Mutating a minibinder against hydrogenase maturation factor HypA

The target is hydrogenase maturation factor HypA from Candidatus Verstraetearchaeota.

Target sequence: MHELSLAASVMDFLEGLSREQGFKKIEAVYIEIGGMTHIDPAQFRFSLKLVSQGTLAEGCKIYIKRKDPVLRCSSCGKEIKINLKDLGSMPLSFKCQYCGGELRVEKGRELLLKRVRGTRK

Starting binder sequence: QEYYAVTVTFRRERDADGKLVARIVKVAARDSGGEYDPDGISATVLSQEALDDGRVARLTLRVRFRDREREVTQDIEDDEDVPLALLIVNLN

Predicted structure:
Amino acid sequence: MHELSLAASVMDFLEGLSREQGFKKIEAVYIEIGGMTHIDPAQFRFSLKLVSQGTLAEGCKIYIKRKDPVLRCSSCGKEIKINLKDLGSMPLSFKCQYCGGELRVEKGRELLLKRVRGTRK
Amino acid sequence: QEYYAVTVTFRRERDADGKLVARIVKVAARDSGGEYDPDGISATVLSQEALDDGRVARLTLRVRFRDREREVTQDIEDDEDVPLALLIVNLN
Repeated sequence: MHELSLAASVMDFLEGLSREQGFKKIEAVYIEIGGMTHIDPAQFRFSLKLVSQGTLAEGCKIYIKRKDPVLRCSSCGKEIKINLKDLGSMPLSFKCQYCGGELRVEKGRELLLKRVRGTRK
Repeated sequence: QEYYAVTVTFRRERDADGKLVARIVKVAARDSGGEYDPDGISATVLSQEALDDGRVARLTLRVRFRDREREVTQDIEDDEDVPLALLIVNLN
């Protein structure tokens, strides 16, 4: 399951960060999930809770925000924001509505651990 | 499988003008079998723009692993307690 593997990556990062910063406990993590990552936020939250058991992050608050994708036209440079609710109905040949140019995904294919809150020893 | 991701760790720093910048300090690959540090993985900052009066760093990255490549734009905001940020980029 992709969510479990990603949650493990986040937990590895938190453990390394905690050794560097001297955290005794992780109180909260703030995560942004791009709309084109194919990550289910509920499944990711469950996975992170699972992998954090017995660690300094057990019981931490997990804040997840989903982010609308952003496309950009390679020809005219205009920014195209895509609502998450519309994403599944988009045609594969979607083109810039202003100039007909090709679009690239500028934002939406990433998970960001944006912020961590912890208490030091 | 076919889940391929690259993890990119940034360190938040300040430039000579006091503006937030982010520097890549670690790049690793991940698939269903775990995290790797292989040859053939890269993440390169193509550009970095200061936003919000230098409180936000907008980075455009080129991320590559095996035969997959992505360009992504990511905003990194300041964090008063933690100098590191983690970005995971899906290459599927």

All structures and effects on binding here are computed rather than measured, so they may be mistaken.

Round 1. Q: With the starting binder as the parent sequence, what do L87Y and I88L in strand 6 do? A: They are predicted to destabilize the complex greatly and are dropped. Binder L87 rests against target E110 and L112, while binder I88 contacts target L6 and L111 and pairs its backbone with L111. The mutant cannot be placed reliably on HypA. The new side chain shapes may disturb this strand pairing, but neither mutation can be singled out.

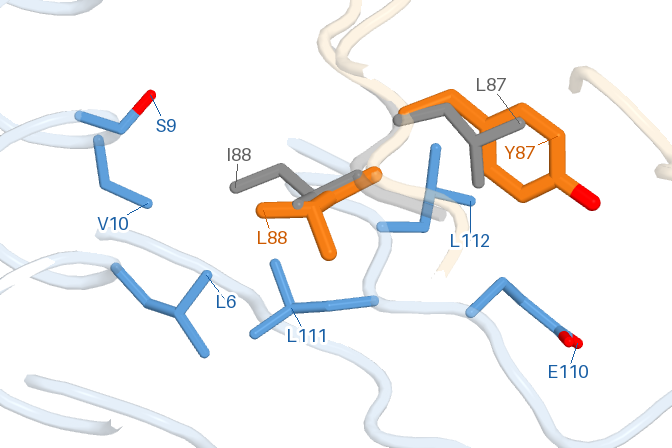
Binder L87Y and I88L, with old side chains in gray and new ones in orange, beside target L6, E110, L111 and L112 in blue. These views use one predicted model apiece and draw its polar contacts as dashes; the description keeps to bonds found in a majority of the models.

Round 2. Q: How does R70Y in strand 5 fare? A: The mutant is a far poorer predicted binder, so the parent sequence stands. Binder R70 lies against target R109 despite their shared positive charge, whereas tyrosine finds no lasting contact. The binder shifts, and its R11 loses a salt bridge to target E20. Arginines can stack on each other, so that contact may be worth more than the repulsion costs.

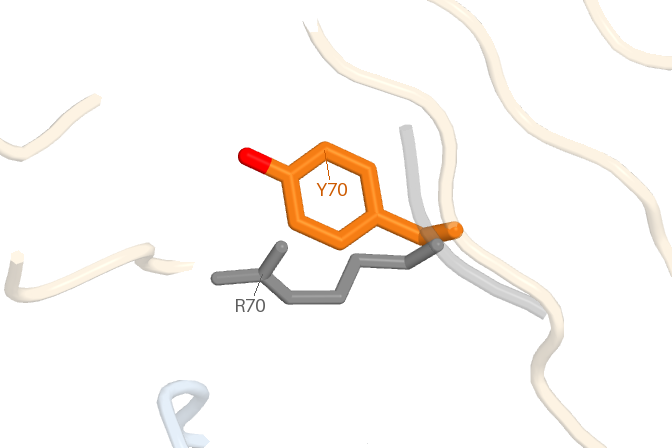
Binder R70Y, with the old binder overlaid on the new pose.

Round 3. Q: What follows from the charge reversals R70E and E77K in strand 5? A: Strong destabilization is predicted, and both are discarded. The binder adopts a different pose, in which its E70 sits near target E110, again a like charge. Binder E77 forms a salt bridge with target K114 in the parent sequence, but K77 has no stable partner, which may account for part of the loss.

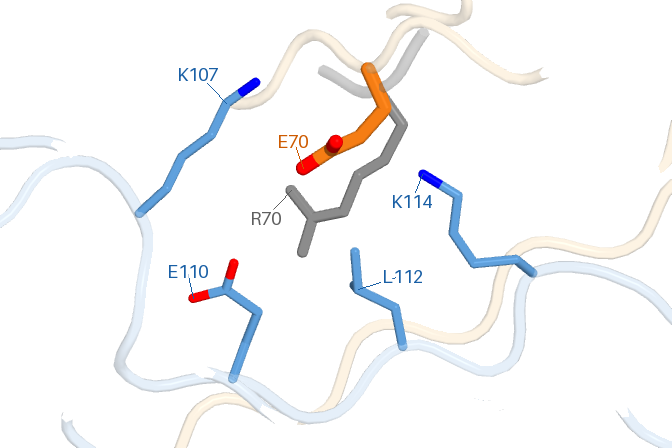
Binder R70E near target K107, E110, L112 and K114, with the old binder overlaid on the new pose.

Round 4. Q: What about T7Y in strand 1 with D81F in a loop? A: This makes a much poorer predicted binder and is not kept. Binder T7 only grazes target S9, while Y7 packs against target F13. However, binder F81 merely brushes target Q21 and V116, without the backbone hydrogen bond that D81 makes to target R120. The binder also shifts, pulling its R30 off target S9, so the losses seem to outweigh the new aromatic contact.

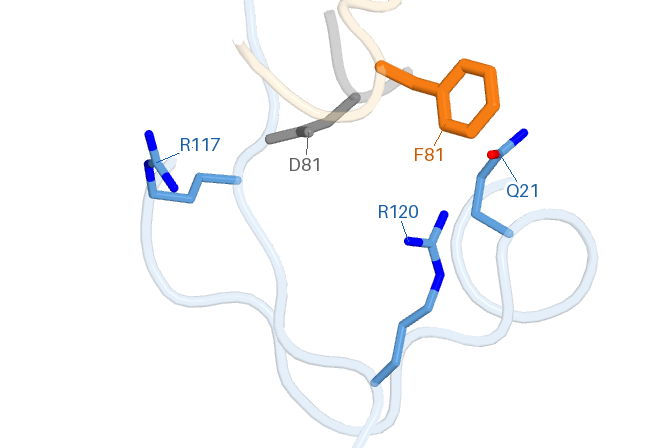
Binder D81F with target Q21, R117 and R120.

Round 5. Q: How does the complex respond to Y3F in a loop and L86N in strand 6? A: It is predicted to be far less stable, and the parent sequence stays. Binder residue 3 trades target H2 for S5 and still touches L6. Binder L86 nestles among target V10, F13 and L113, whereas N86 retains only the F13 contact and backbone pairing with L113. A polar amide probably suits this hydrophobic patch poorly, though Y3F may contribute.

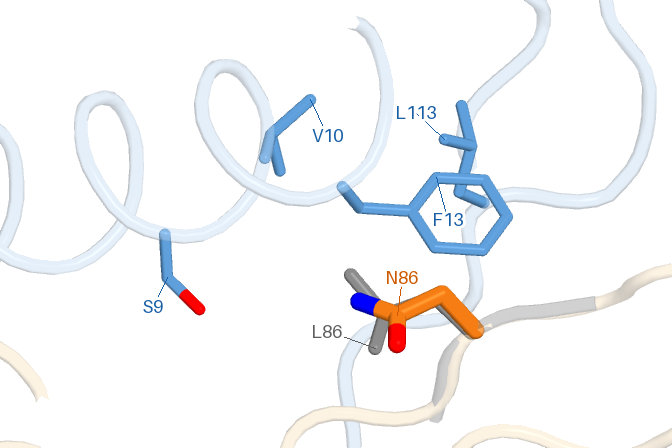
Binder L86N with target S9, V10, F13 and L113.

Round 6. Q: What happens with R12M in strand 1 and V89A in strand 6? A: Predicted binding is much poorer, so neither is retained. Binder R12 donates a hydrogen bond to the backbone of target K114, which a methionine side chain cannot do. Binder V89 only skims target R109 and E110, but alanine favors strands less than valine does. Either could matter, and the mutant has no dependable pose to inspect.

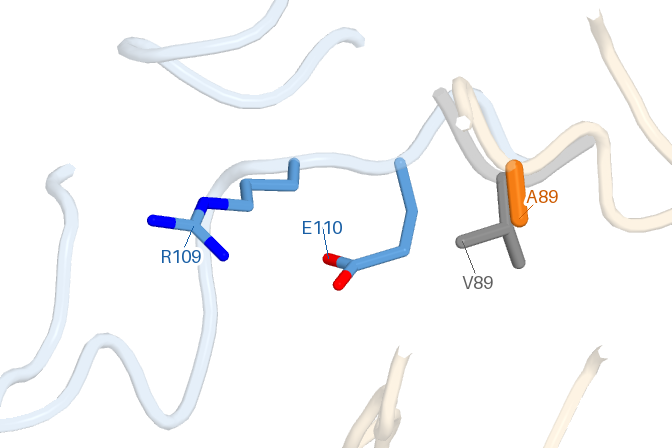
Binder V89A with target R109 and E110.

Round 7. Q: What is the effect of T9F in strand 1 plus A85V in strand 6? A: The pair is predicted to destabilize the complex and is set aside. Binder residue 9 contacts target F13 before and after. Binder residue 85 adds target L112 to its faint contacts with F13 and L113. The added bulk seems to gain little, while binder R30 loses its salt bridge to target D12.

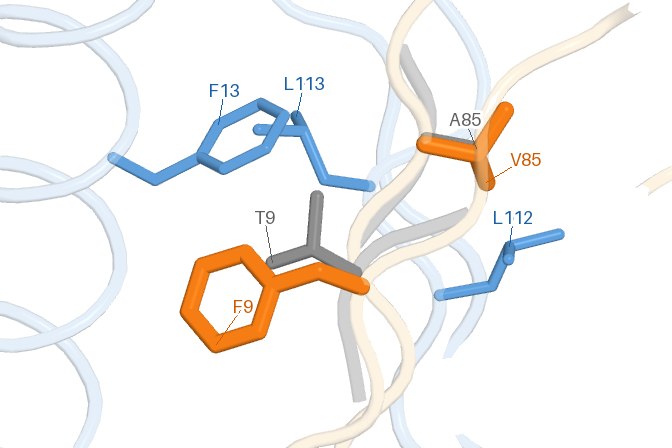
Binder T9F and A85V with target F13, L112 and L113.

Round 8. Q: How does L86K in strand 6 compare with the parent sequence? A: It is a poorer predicted binder, so leucine stays. Lysine preserves the backbone pairing with target L113 and the contact with F13, but gives up packing against V10 and L113. Its charged, unbranched side chain is presumably an inferior match for this nonpolar surface.

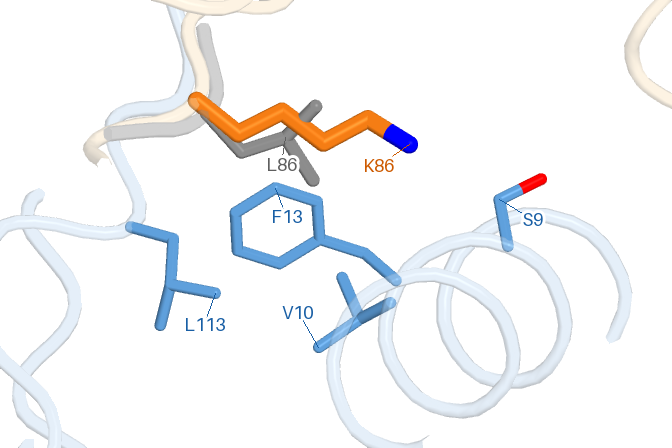
Binder L86K with target S9, V10, F13 and L113.

Round 9. Q: What do the adjacent strand 6 mutations A85D and L86T do? A: They are predicted to destabilize the complex severely and are rejected. No reliable pose emerges. Binder A85 lightly touches target F13 and L113, and binder L86 packs against both as well as V10. An acid and a short polar side chain likely cover this patch badly, although their effects cannot be separated.

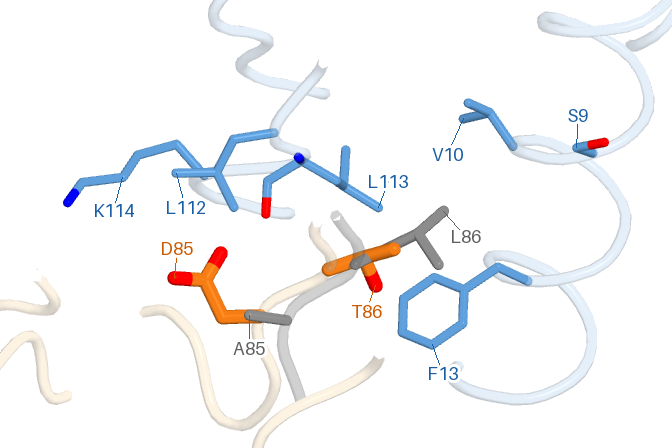
Binder A85D and L86T with target V10, F13, L112, L113 and K114.

Round 10. Q: What does T9F in strand 1 do alone? A: The result is a far poorer predicted binder, and T9 remains. Phenylalanine, like threonine, contacts target F13, but binder L86 loses target V10 and binder R30 loses its salt bridge to target D12. The ring may crowd the target helix. The milder loss in round 7 suggests that A85V partly compensates for it.

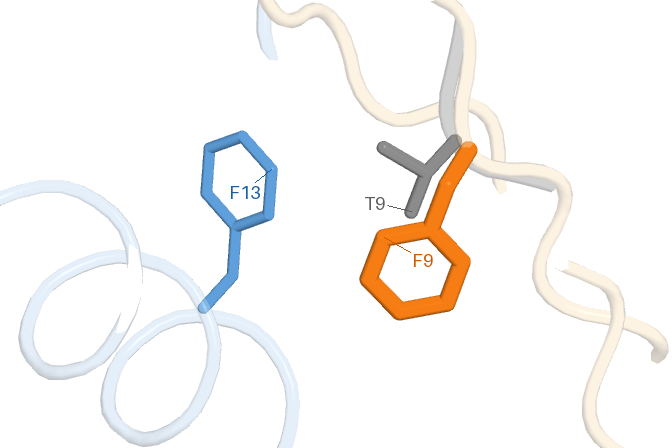
Binder T9F with target F13.

Round 11. Q: How do D81Q in a loop and L86D in strand 6 fare? A: A large loss of stability is predicted, and the parent sequence is unchanged. Binder D81 makes a backbone hydrogen bond to target R120, and binder L86 covers target V10, F13 and L113. The mutant's placement is too uncertain to assign contacts. The cost of burying a carboxylate at 86 is a plausible cause, though D81Q may share responsibility.

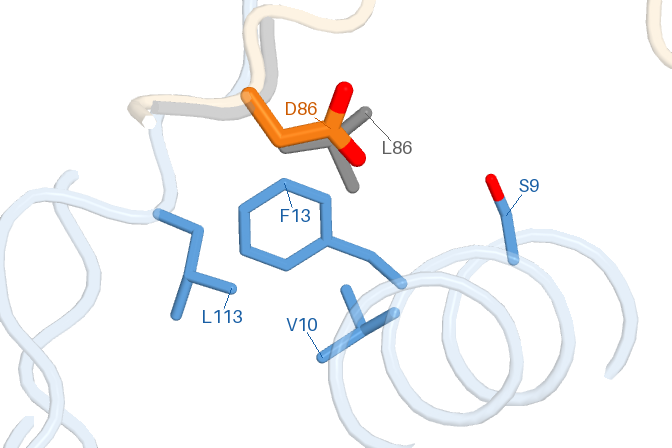
Binder L86D with target S9, V10, F13 and L113.

Round 12. Q: What if strand 5 carries D75W and E77Y? A: The complex is predicted to be strongly destabilized, and both are dropped. Binder D75 and E77 form salt bridges with target K107 and K114, respectively. In the shifted mutant, binder W75 has no consistent partner and Y77 leans on target R115. Aromatic rings appear to be poor substitutes for acids along this lysine-bearing stretch.

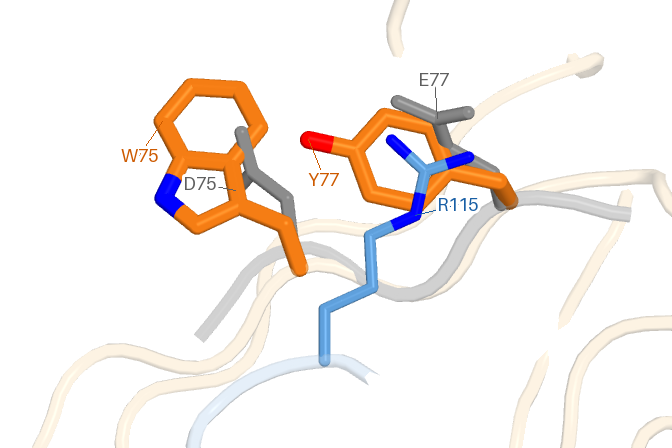
Binder D75W and E77Y with target R115, the old binder overlaid on the new pose.

Round 13. Q: What does N90D in strand 6 do? A: It is predicted to stabilize the complex and joins the parent sequence. Binder N90 pairs its backbone with target R109. D90 keeps that pairing, packs against target T37 and R109, and hydrogen bonds to the backbone and side chain of target H38. A carboxylate plausibly suits these donors and the nearby positive charge, enough to offset binder R30 losing its salt bridge to target D12.

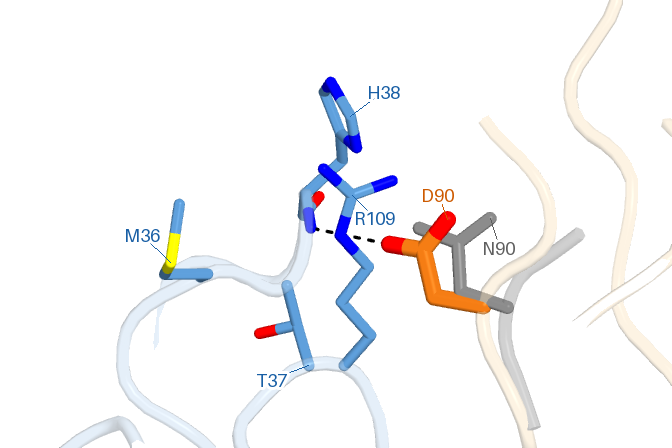
Binder N90D with target M36, T37, H38 and R109.

Round 14. Q: How does L86N alone affect the new parent sequence? A: It gives a much poorer predicted binder and is discarded. As in round 5, asparagine keeps the backbone pairing with target L113 and touches F13, but loses packing against V10 and L113. With the mutation now isolated, backbone pairing appears unable to make up for the missing hydrophobic side chain.

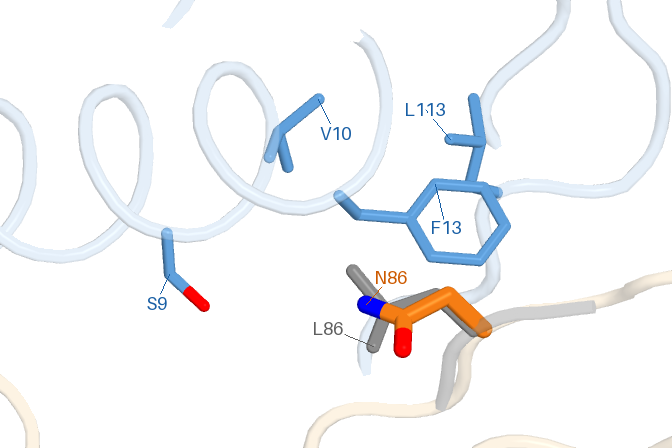
Binder L86N beside target S9, V10, F13 and L113.

Round 15. Q: What comes of T7H in strand 1 and T73V in strand 5? A: This is a better predicted binder and becomes the parent sequence. Binder residue 7 only grazes target S9 either way. Binder T73 at this stage contacts just target K107, whereas V73 also packs against target E106 and pairs with its backbone, as T73 does in the starting design. Binder R30 regains its salt bridge to target D12. Valine's preference for strands may steady the pairing, but neither mutation is tested alone.

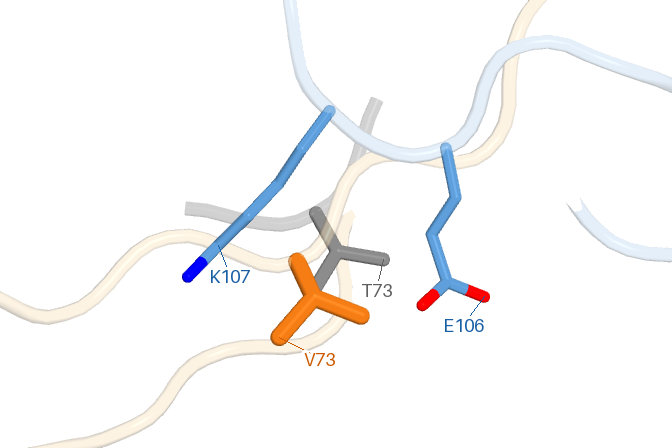
Binder T73V with target E106 and K107.

Round 16. Q: What does R70Y in strand 5 do in this parent sequence? A: It is predicted to destabilize the complex greatly, so R70 stays. The packing against target R109 disappears, tyrosine gains no regular partner, and the binder sits differently. Together with round 2, this suggests that the arginine helps hold the pose.

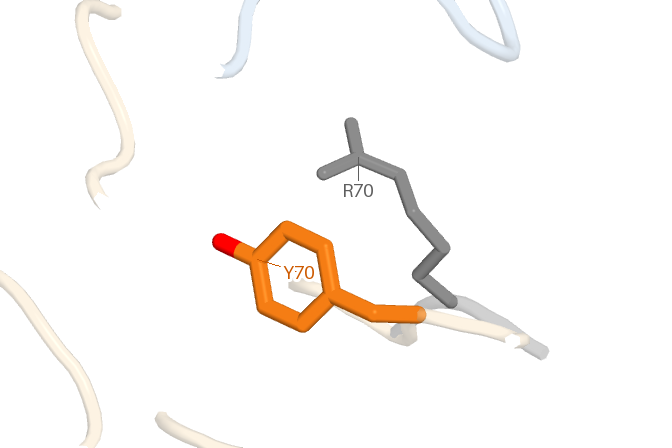
Binder R70Y, with the old binder superimposed on the new pose.

Round 17. Q: How does V89L in strand 6 fare? A: Predicted binding is poorer, and valine is retained. Binder V89 lightly brushes target M1, R109 and E110. In a different pose, binder L89 contacts target L6, S9 and L111 and pairs with the L111 backbone. That resembles the usual role of binder I88, suggesting that the strand slips into a less favorable register.

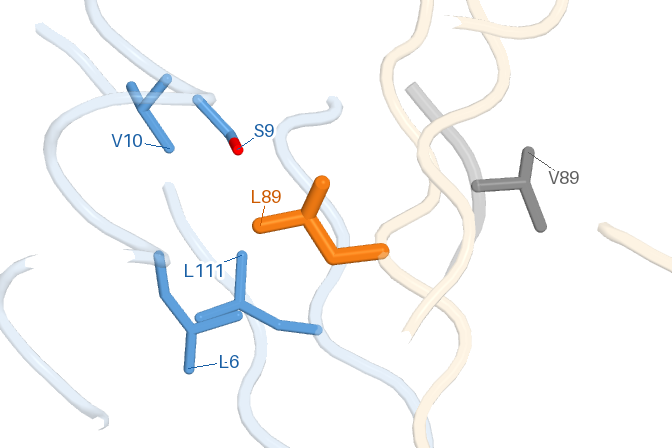
Binder V89L with target L6, S9, V10 and L111, the old binder overlaid on the new pose.

Round 18. Q: What is the effect of E2N in the N-terminal loop? A: Predicted stability is essentially unchanged, and the parent sequence is kept. Neither side chain makes lasting contact with HypA, which probably explains the indifference. Elsewhere, binder T9 picks up contact with target F13 without evident benefit.

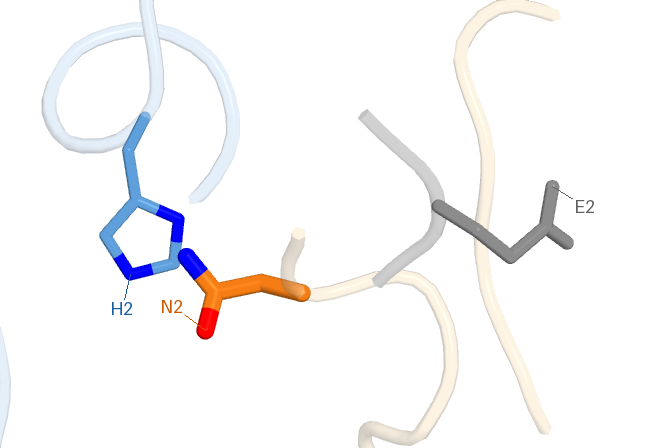
Binder E2N near target H2, with the old binder overlaid on the new pose.

The best design overall carries T7H, T73V and N90D and is a better predicted binder than the starting one.

Final binder sequence: QEYYAVHVTFRRERDADGKLVARIVKVAARDSGGEYDPDGISATVLSQEALDDGRVARLTLRVRFRDREREVVQDIEDDEDVPLALLIVDLN

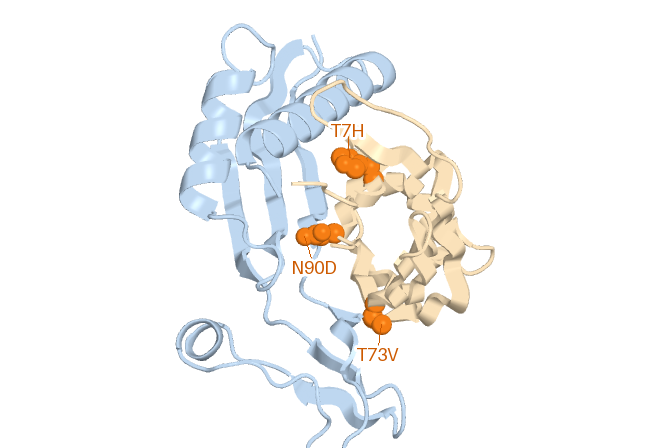
The whole final complex, with the target in pale blue, the binder in pale orange and the side chains changed by T7H, T73V and N90D as orange spheres.

The predictions favor a binder whose strand 6 pairs with HypA through the backbone, with binder positions 86, 88 and 90 meeting target L113, L111 and R109. Hydrophobic side chains line this interface: binder V82, L84 and L86 cover the region around target F13 and L17, and binder I88 meets target L6 and L111. Leucine is preferred to every alternative tried at 86. Aspartate is favored at 90, where the final model shows a salt bridge to target R109 rather than the earlier bonds to H38.

On binder strand 5, the predictions favor keeping R70 against target R109 and an acid at 77 facing target K114. Binder V73, beside target E106 and K107, is favored in combination with binder H7. In the binder, the predictions argue against polar or charged residues at 86, phenylalanine at 9, tyrosine at 70, leucine at 89, and replacing both acids at 75 and 77 with aromatic rings.